Reading a minibinder's interface with a SKI/SNO/DAC domain

The starting design is a 72-residue minibinder whose three helices and first connecting loop lie against a SKI/SNO/DAC domain-containing protein from Archelosauria, possibly just one domain of it.

Target: GEFQTGYQEIEGINLGYLQVNGTQMFALAQVLSDLFKDIPRTTISKKMETLKIKSRRCDLRELRTLKAIRSVPTRAVKCSLISKADLEALCSSCKGLGPGRRKRKRR

Starting design: GEEGEELSPEERRRRERELRQLEVLFADSAEELDIDSPAYRRYLRLLRELVPAEYAAYLEYEAEVRRARAAQ

Predicted complex (target, then binder):
Amino acid sequence: GEFQTGYQEIEGINLGYLQVNGTQMFALAQVLSDLFKDIPRTTISKKMETLKIKSRRCDLRELRTLKAIRSVPTRAVKCSLISKADLEALCSSCKGLGPGRRKRKRR
Amino acid sequence: GEEGEELSPEERRRRERELRQLEVLFADSAEELDIDSPAYRRYLRLLRELVPAEYAAYLEYEAEVRRARAAQ
């Protein structure tokens, strides 16, 4: 069937996700382009290595879903996924390096 | 591998690290992949050498995506 999907605001940026086996998964491409646009890819790669974060390649159905929710362009031929937990760890590691400063949502 | 000897643990980790770095480099699906680029060829070579089952799966996935794109 189809995946459960939605959007999650992370550090003030609205990111699409899909649920895989109960885990929210985000397109690494969208994370890099929208959330970490001001941080060099080599810096992100080094932080992922230090934190032992490993992305995984999405399958074709996951790719189609990510296109449908506009997390990746329709012309994409591949995408990697990162879990919400890993994304949050990466955000914490990147504190003060880029677009981590925005208004907080009221409780 | 080398002639009848396995990669040293350090060399294996170095190649695995390079593969992971190239995966981040090519994570941006907003850009079209140039299959002739040296970096992309190195990525596919490492995938083939270190994780041949994933290389085979990648080829199947890429073919599926191309067929779906052609049908649009």
């Amino acid at each position: 069937g189809e995946f459960q999907t939605g959007y999650q605001e992370i550090e003030g940026i609205n990111l699409g996700y899909l649920q895989v086996n109960g885990t929210q998964m985000f397109a690494l491409a969208q994370v890099l382009s929208d959330l970490f646009k001001d941080i060099p890819r080599t810096t992100i790669s080094k932080k992922m290595e230090t934190l032992k974060i490993k992305s995984r390649r999405c399958d074709l159905r996951e790719l189609r879903t990510l296109k449908a929710i506009r997390s990746v362009p329709t012309r994409a031929v591949k995408c990697s996924l990162i879990s919400k937990a890993d994304l949050e760890a990466l955000c914490s590691s990147c504190k003060g390096l880029g677009p981590g400063r925005r208004k907080r949502k009221r409780r | 591998g080398e002639e009848g000897e396995e990669l040293s643990p350090e060399e294996r980790r170095r190649r695995e690290r390079e593969l992971r770095q190239l995966e981040v480099l090519f994570a941006d699906s907003a850009e079209e992949l140039d299959i002739d680029s040296p970096a992309y060829r190195r990525y596919l070579r490492l995938l083939r050498e270190l994780v041949p089952a994933e290389y085979a799966a990648y080829l199947e996935y890429e073919a599926e995506v191309r067929r779906a794109r052609a049908a649009q």

Helix 1 sets Val24 against the target's Ser45 and Met48, and the loop's Asp28 pairs with the target's Arg41. Helices 2 and 3 reach the target's Arg57, Leu60 and Val77. Every structure and outcome here comes from computation, not from an assay. Mutations are always in the binder, and the residues they contact are the target's. Each mutant is made from, and compared with, the best design so far, the incumbent.

1. In helix 1, Gln21 grazes the target's Ser45 and Glu49, while Val24 rests on Ser45 and Met48. Is the Q21R, V24M mutant a stronger binder? Result: No, it is predicted to be weaker. No reliable pose emerges, so contacts cannot explain the loss, though methionine may be too long for valine's place.

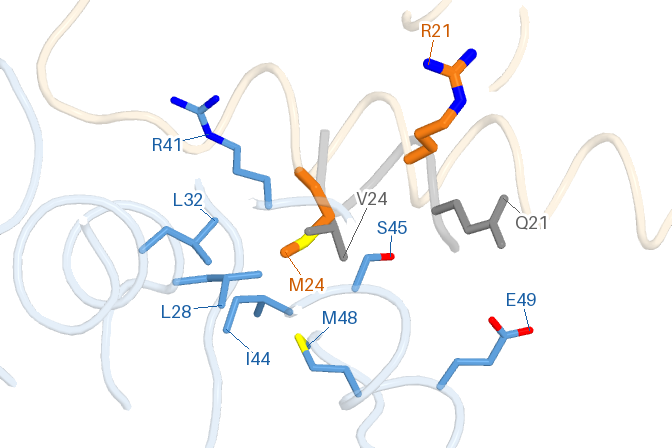
V24M and Q21R near the target's Ser45, Met48 and Glu49, with old side chains gray, new ones orange and target residues blue. In every panel, a dashed line is a polar contact in that particular model; the description keeps to bonds found in a majority of the models.

2. Arg13 has no steady partner, Gln21 skims the target's Glu49, and helix 3's Tyr61 lies on Asp59. Do R13E, Q21R and Y61H hurt or help? Result: They help predicted binding greatly, and this becomes the incumbent. Glu13 remains unengaged, Arg21 forms a salt bridge with Glu49, and His61 settles on Leu60, Leu63 and Val77. Binder Tyr58 and Glu62 also gain Val77. Charge pairing and nonpolar packing probably share the credit, which casts suspicion on V24M in the first mutant.

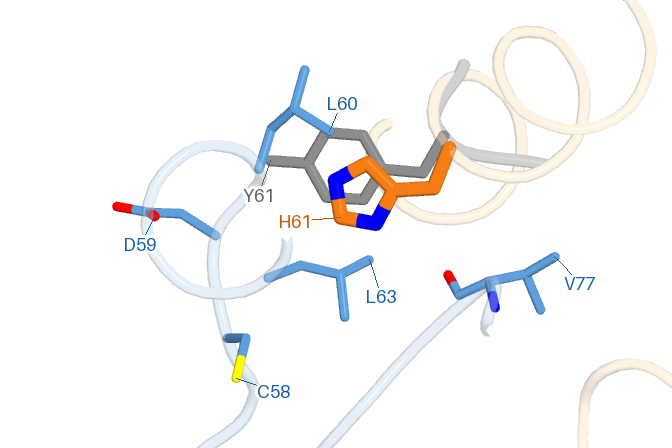
Y61H near the target's Asp59, Leu60, Leu63 and Val77, with the old binder overlaid on the new pose.

3. Leu25 in helix 1 brushes the target's Arg41, and Glu54 in helix 3 pairs with Arg57. If L25M and E54D are introduced, is binding predicted to drop? Result: No, it is predicted to stay about level, and the incumbent stands. Met25 lies against Arg41 and Thr42, and Asp54 keeps the salt bridge, so the shorter acid apparently suffices.

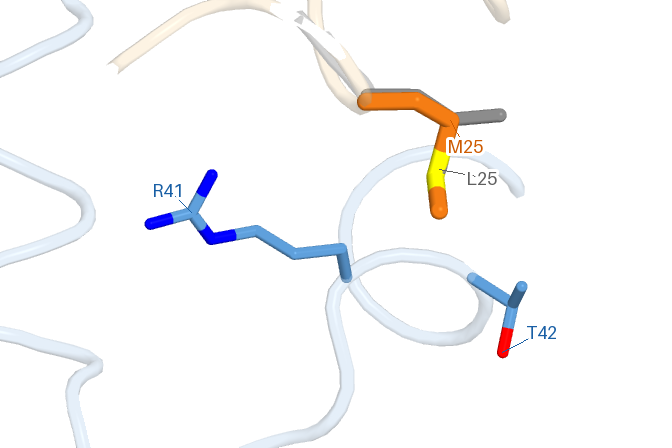
L25M beside the target's Arg41 and Thr42.

4. Arg21 pairs with the target's Glu49, and His61 contacts Leu60, Leu63 and Val77. What would you expect from R21N with H61F? Result: Expect much weaker binding. Asn21 trades the salt bridge for a hydrogen bond to Ser45, Phe61 keeps only Val77, and binder Tyr58 and Glu62 lose that residue. Either mutation could be responsible.

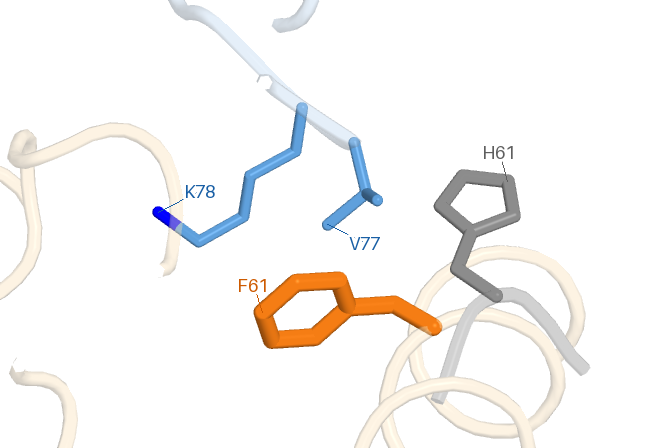
H61F near the target's Val77 and Lys78, with the old binder overlaid on the new pose.

5. Asp28 pairs with the target's Arg41, helix 2's Leu47 leans on Arg57, and helix 3's Val65 touches Arg75 and Val77. How would you characterise D28Q, L47E and V65Y together? Result: Strongly unfavourable for predicted binding. Glu47 gains salt bridges with Arg57 and Lys78, but Gln28 loses the one with Arg41, Tyr65 only grazes Lys67, and binder Glu54 no longer pairs with Arg57. The new ion pairs seemingly cannot repay these losses.

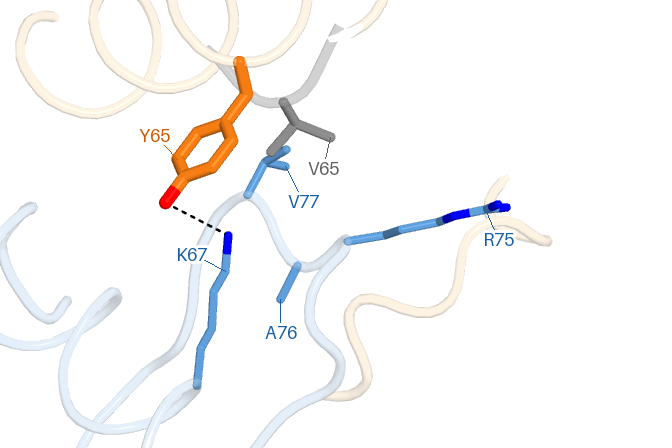
V65Y near the target's Lys67, Arg75, Ala76 and Val77.

6. Val24 sits on the target's Ile44, Ser45 and Met48, while His61 and Glu62 both touch Val77. With V24I, H61E and E62V, is the binder better, worse or equivalent? Result: Equivalent, as predicted, so none is carried forward. Ile24 keeps Ser45 and Met48, Val62 keeps Val77, and Glu61 preserves histidine's packing while pairing with Lys67. Isoleucine, branched like valine, seems to fit.

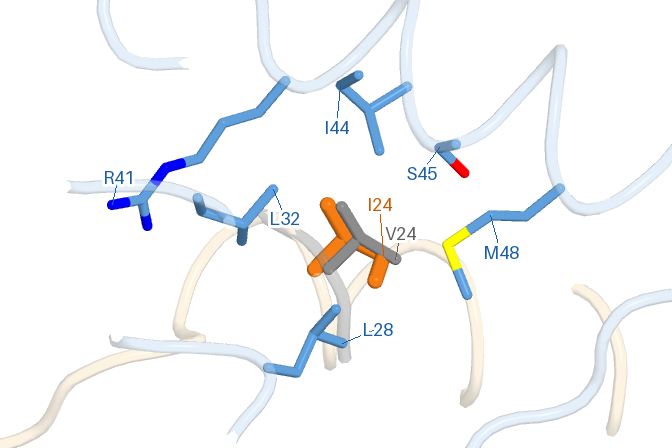
V24I near the target's Arg41, Ile44, Ser45 and Met48.

7. Phe26, ending helix 1, makes a backbone hydrogen bond to the target's Lys78, which helix 2's Tyr40 just reaches. Is the F26K, Y40R mutant a stronger binder? Result: No, it is predicted to be far weaker, with no dependable pose. Added positive charge near Lys78 may be repelled, or losing the aromatic rings may unsettle the binder's fold.

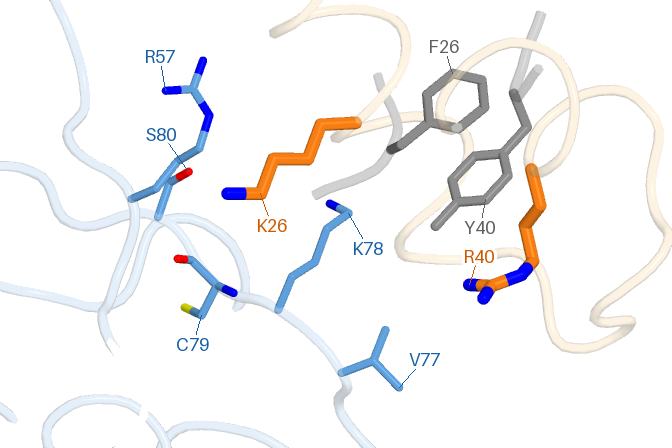
Y40R and F26K near the target's Arg57 and Lys78, with the mutant overlaid on the earlier pose.

8. In helix 1, Arg17 pairs with the target's Glu49, and Val24 contacts Ile44, Ser45 and Met48. Do R17H and V24Q hurt or help? Result: They hurt predicted binding badly, and the complex cannot be modelled with confidence. Histidine is usually uncharged, and glutamine brings an amide to a largely nonpolar patch. Both are plausible costs.

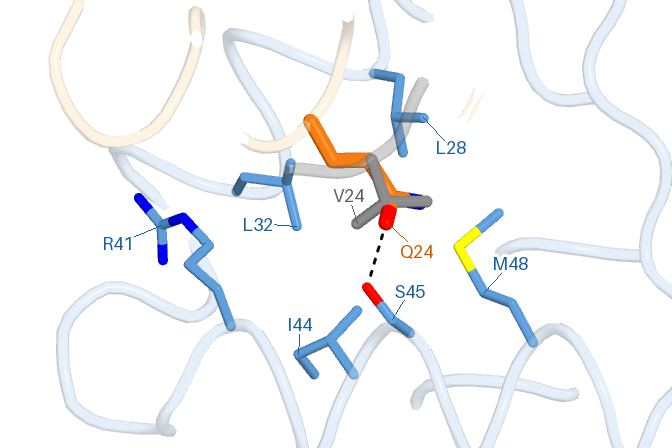
V24Q near the target's Ile44, Ser45 and Met48.

9. Asp28 and Glu54 form salt bridges with the target's Arg41 and Arg57, respectively. With D28K and E54Y, is binding predicted to drop? Result: Yes, it is predicted to drop sharply, and the placement becomes uncertain. Both acids are gone, and lysine would face a like charge, so poorer charge matching is the likely reason.

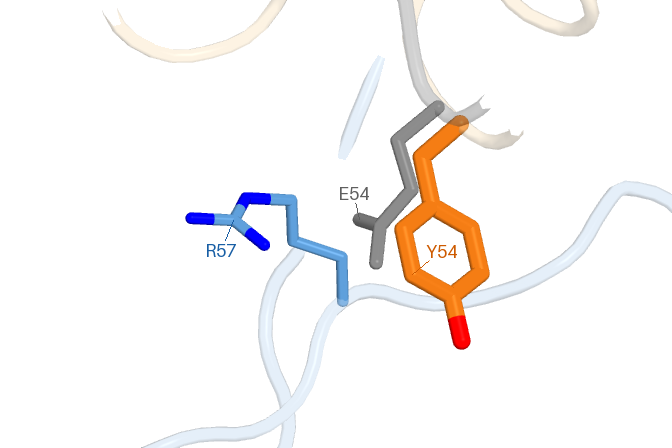
E54Y beside the target's Arg57, with the mutant overlaid on the earlier pose.

10. Helix 2's Tyr43 rests on the target's Lys78, helix 3's Tyr58 covers Val77 and Lys78, and Glu64 pairs with the target's Arg64. What would you expect from Y43F, Y58A and E64D? Result: Expect far weaker binding. The binder shifts, Phe43 and Ala58 hold no steady contact, and Asp64 merely brushes Val77. Removing the ring at 58 may leave a gap, though the lost hydroxyl and shortened acid could matter too.

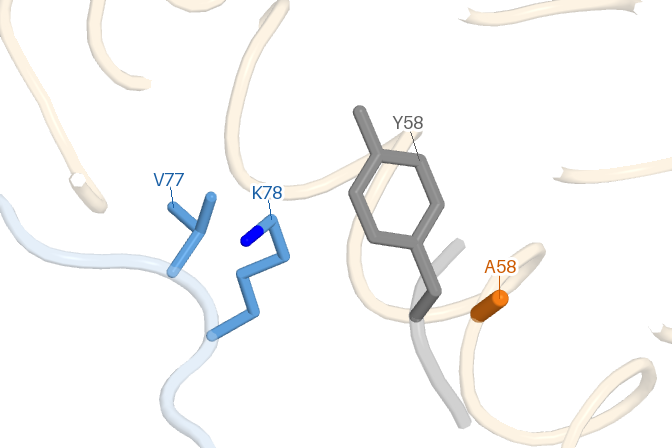
Y58A near the target's Val77 and Lys78.

11. Leu25 grazes the target's Arg41, and the loop's Glu31 lies along Arg75. How would you characterise L25A with E31D? Result: Unfavourable, as predicted binding suffers. Yet Ala25 and Asp31 keep the same partners, and binder His61 adds a hydrogen bond to Leu60's backbone. The contacts do not explain this loss.

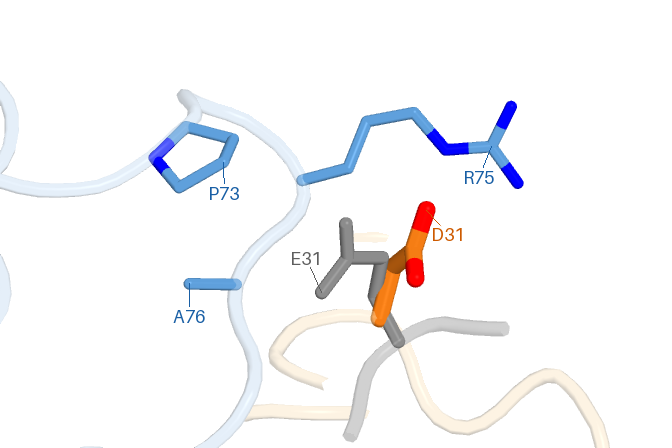
E31D near the target's Pro73, Arg75 and Ala76.

12. In helix 1, Glu23 bonds with the target's Arg57 and Ser80, Val24 sits against Met48 and its neighbours, and Phe26 makes its backbone bond to Lys78. Do E23Y, V24W and F26Q give a better, worse or equivalent binder? Result: A far worse one is predicted, without a trustworthy pose. Tryptophan may crowd valine's site, but an acid and an aromatic ring also disappear, so the blame cannot be assigned.

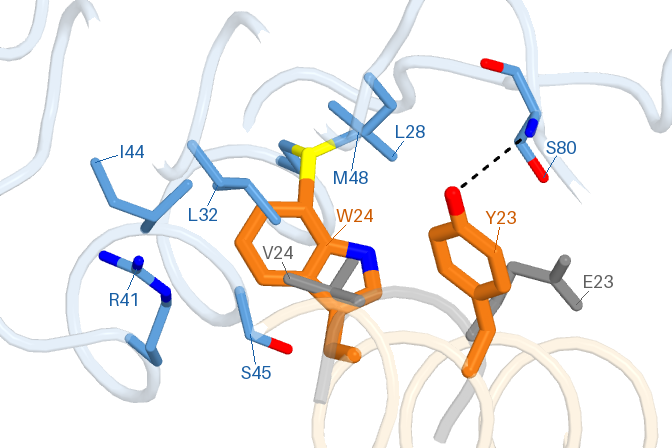
V24W and E23Y near the target's Ile44, Met48 and Ser80.

13. The binder's loop residue Glu32 has no steady partner, and His61 contacts the target's Leu60, Leu63 and Val77. Is the E32L, H61E mutant a stronger binder? Result: Yes, it is predicted to be stronger and becomes the incumbent. Leu32 lies on Lys78, and Glu61 pairs with Lys67 while keeping Val77. Binder Ser29 and Ala30 gain backbone hydrogen bonds with Lys78 and Val77, respectively. H61E brought no net gain in mutant 6, so leucine may help by seating the loop, although neither mutation is tested alone.

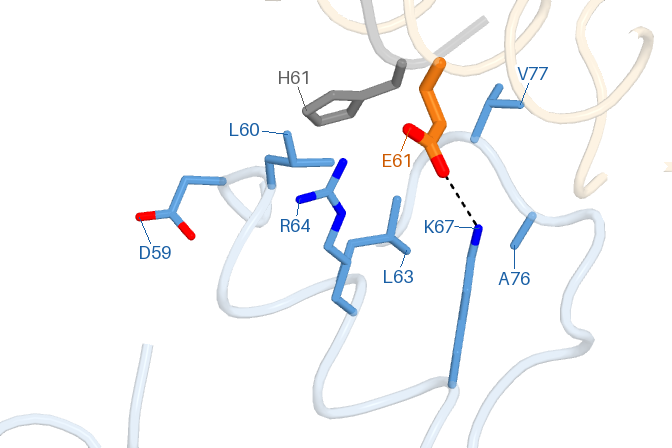
H61E near the target's Leu60, Leu63, Lys67 and Val77.

14. Glu23 pairs with the target's Arg57, the loop's Ala30 touches Ala76 and bonds backbone to backbone with Val77, and helix 2's Ala39 has no steady partner. Do E23F, A30E and A39M hurt or help? Result: They hurt predicted binding severely, leaving no credible pose. Phenylalanine cannot keep the salt bridge, and glutamate may be too large where the backbones meet.

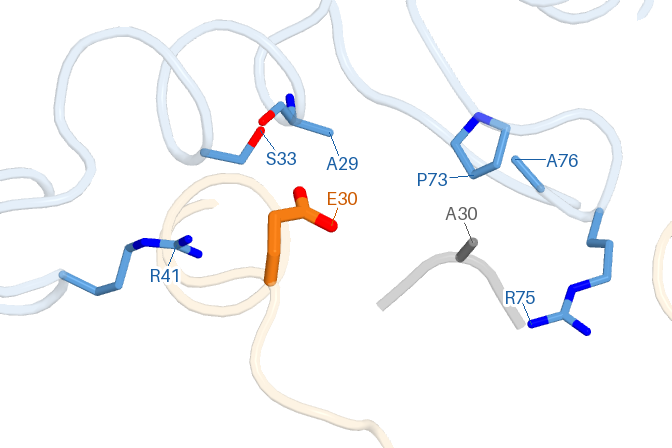
A30E near the target's Arg75 and Ala76, with the mutant overlaid on the earlier pose.

15. Ser29 makes a backbone hydrogen bond to the target's Lys78. In helix 3, Glu54 now only grazes Arg57, and Ala57 has no steady contact. With S29N, E54Q and A57E, is binding predicted to drop? Result: No, it is predicted to stay about level, and the incumbent remains. Asn29 bonds to the backbone of Val77 and Lys78, Gln54 to that of Cys58, and Glu57 to that of Leu60. Binder Ala30 loses its bond with Val77, perhaps offsetting these gains.

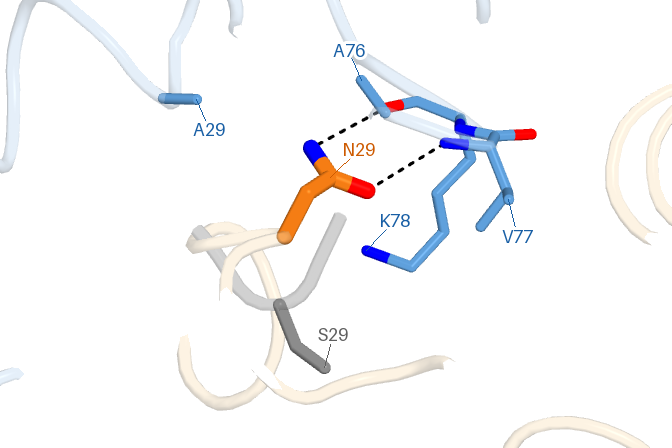
S29N near the target's Ala76, Val77 and Lys78.

16. Asp28 pairs with the target's Arg41, Ala30 nestles against Ala76, and helix 3's Arg69 lies on Arg75 despite their like charges. What would you expect from D28E, A30F and R69F? Result: Expect much weaker binding, with no well-defined pose. Any relief of repulsion seems outweighed, possibly by bulk at 30 or the longer acid at 28.

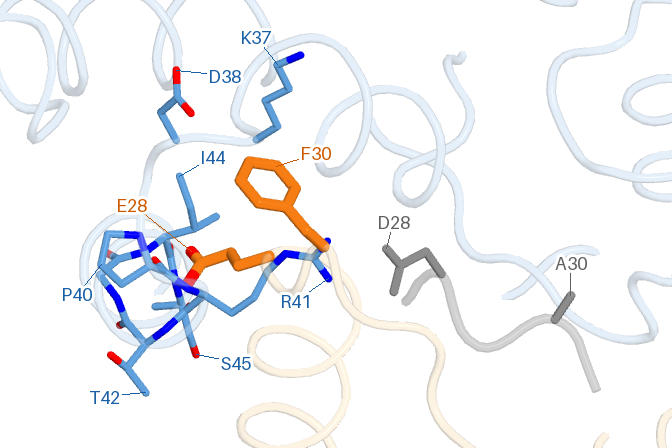
A30F and D28E near the target's Arg41 and Thr42, with the mutant overlaid on the earlier pose.

17. Leu25 skims the target's Arg41, binder Leu32 rests on Lys78, and Glu61 pairs with Lys67. How would you characterise L25F, L32G and E61N? Result: Unfavourable for predicted binding. Phe25 still only skims Arg41, Gly32 has no steady contact, and binder Ser29 loses its bond to Lys78. Asn61 gives up the salt bridge for hydrogen bonds to the backbone of Cys58 and Leu60. A looser loop and the lost charge may both contribute.

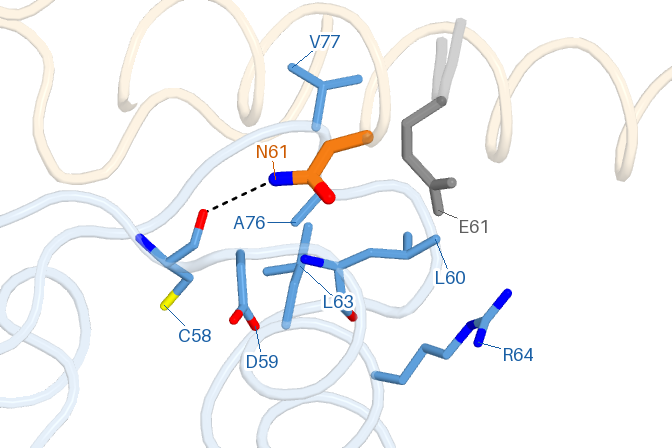
E61N near the target's Cys58, Leu60 and Leu63.

18. Ser29 and Ala30 hold the loop to the target's Lys78 and Val77 through backbone hydrogen bonds. Do S29N and A30E give a better, worse or equivalent binder? Result: A far worse one is predicted, and its position is unresolved. Since mutant 15 tolerates S29N, A30E is the likelier cause, consistent with the large losses whenever Ala30 is enlarged.

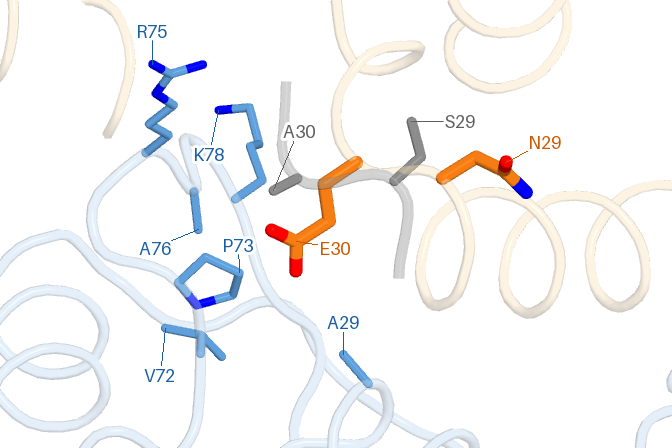
A30E and S29N near the target's Arg75, Ala76 and Lys78.

19. Leu25 brushes the target's Arg41, Glu31 forms a salt bridge with Arg75, and Glu62 touches Val77. Is the L25F, E31L, E62Q mutant a stronger binder? Result: No, it is predicted to be weaker. Leu31 turns to Pro73 and Ala76, while Phe25 and Gln62 make only glancing contact. Binder Ser29 loses Lys78 and Ala30 loses Ala76, suggesting that the loop sits less well without its ion pair.

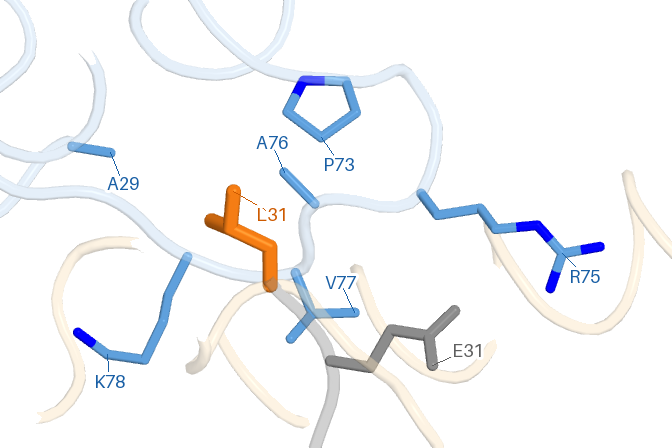
E31L near the target's Pro73, Arg75 and Ala76.

The overall best is mutant 13, which carries R13E, Q21R, E32L and Y61E, the last by way of histidine. Its interface is confidently modelled, and it is predicted to bind far better than the start.

Final design: GEEGEELSPEERERRERELRRLEVLFADSAELLDIDSPAYRRYLRLLRELVPAEYAAYLEEEAEVRRARAAQ

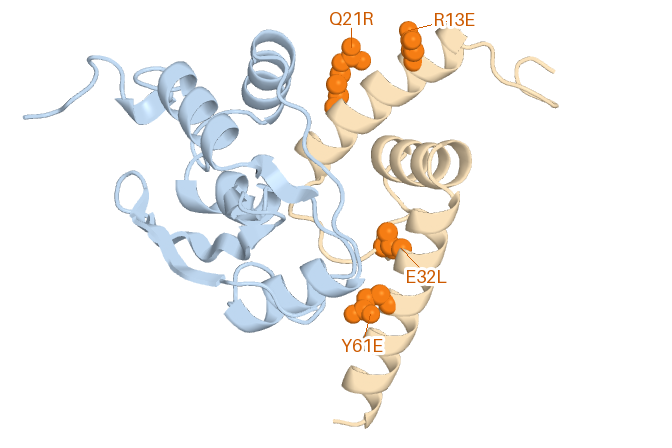
The final complex, with the target pale blue, the binder pale orange and side chains that differ from the start as orange spheres.

What does this target want from a binder? The mutations come in groups, so each preference is an inference. On helix 1, the predictions favor arginine at 21 for the target's Glu49 and a compact, branched, nonpolar residue at 24, valine or isoleucine, against Ile44, Ser45 and Met48. They favor acids facing the target's positive charges: binder Glu23 for Arg57, Asp28 for Arg41, Glu31 for Arg75 and Glu61 for Lys67, although histidine also serves at 61.

Along the target's Ala76, Val77 and Lys78, they favor a close-lying loop with a small polar residue at 29, alanine at 30 and leucine at 32, flanked by the binder's Tyr43 and Tyr58. They weigh against long or bulky side chains at 24, anything larger than alanine at 30, loss of Phe26 or the acid at 28, and added positive charge near the target's Arg41 or Lys78.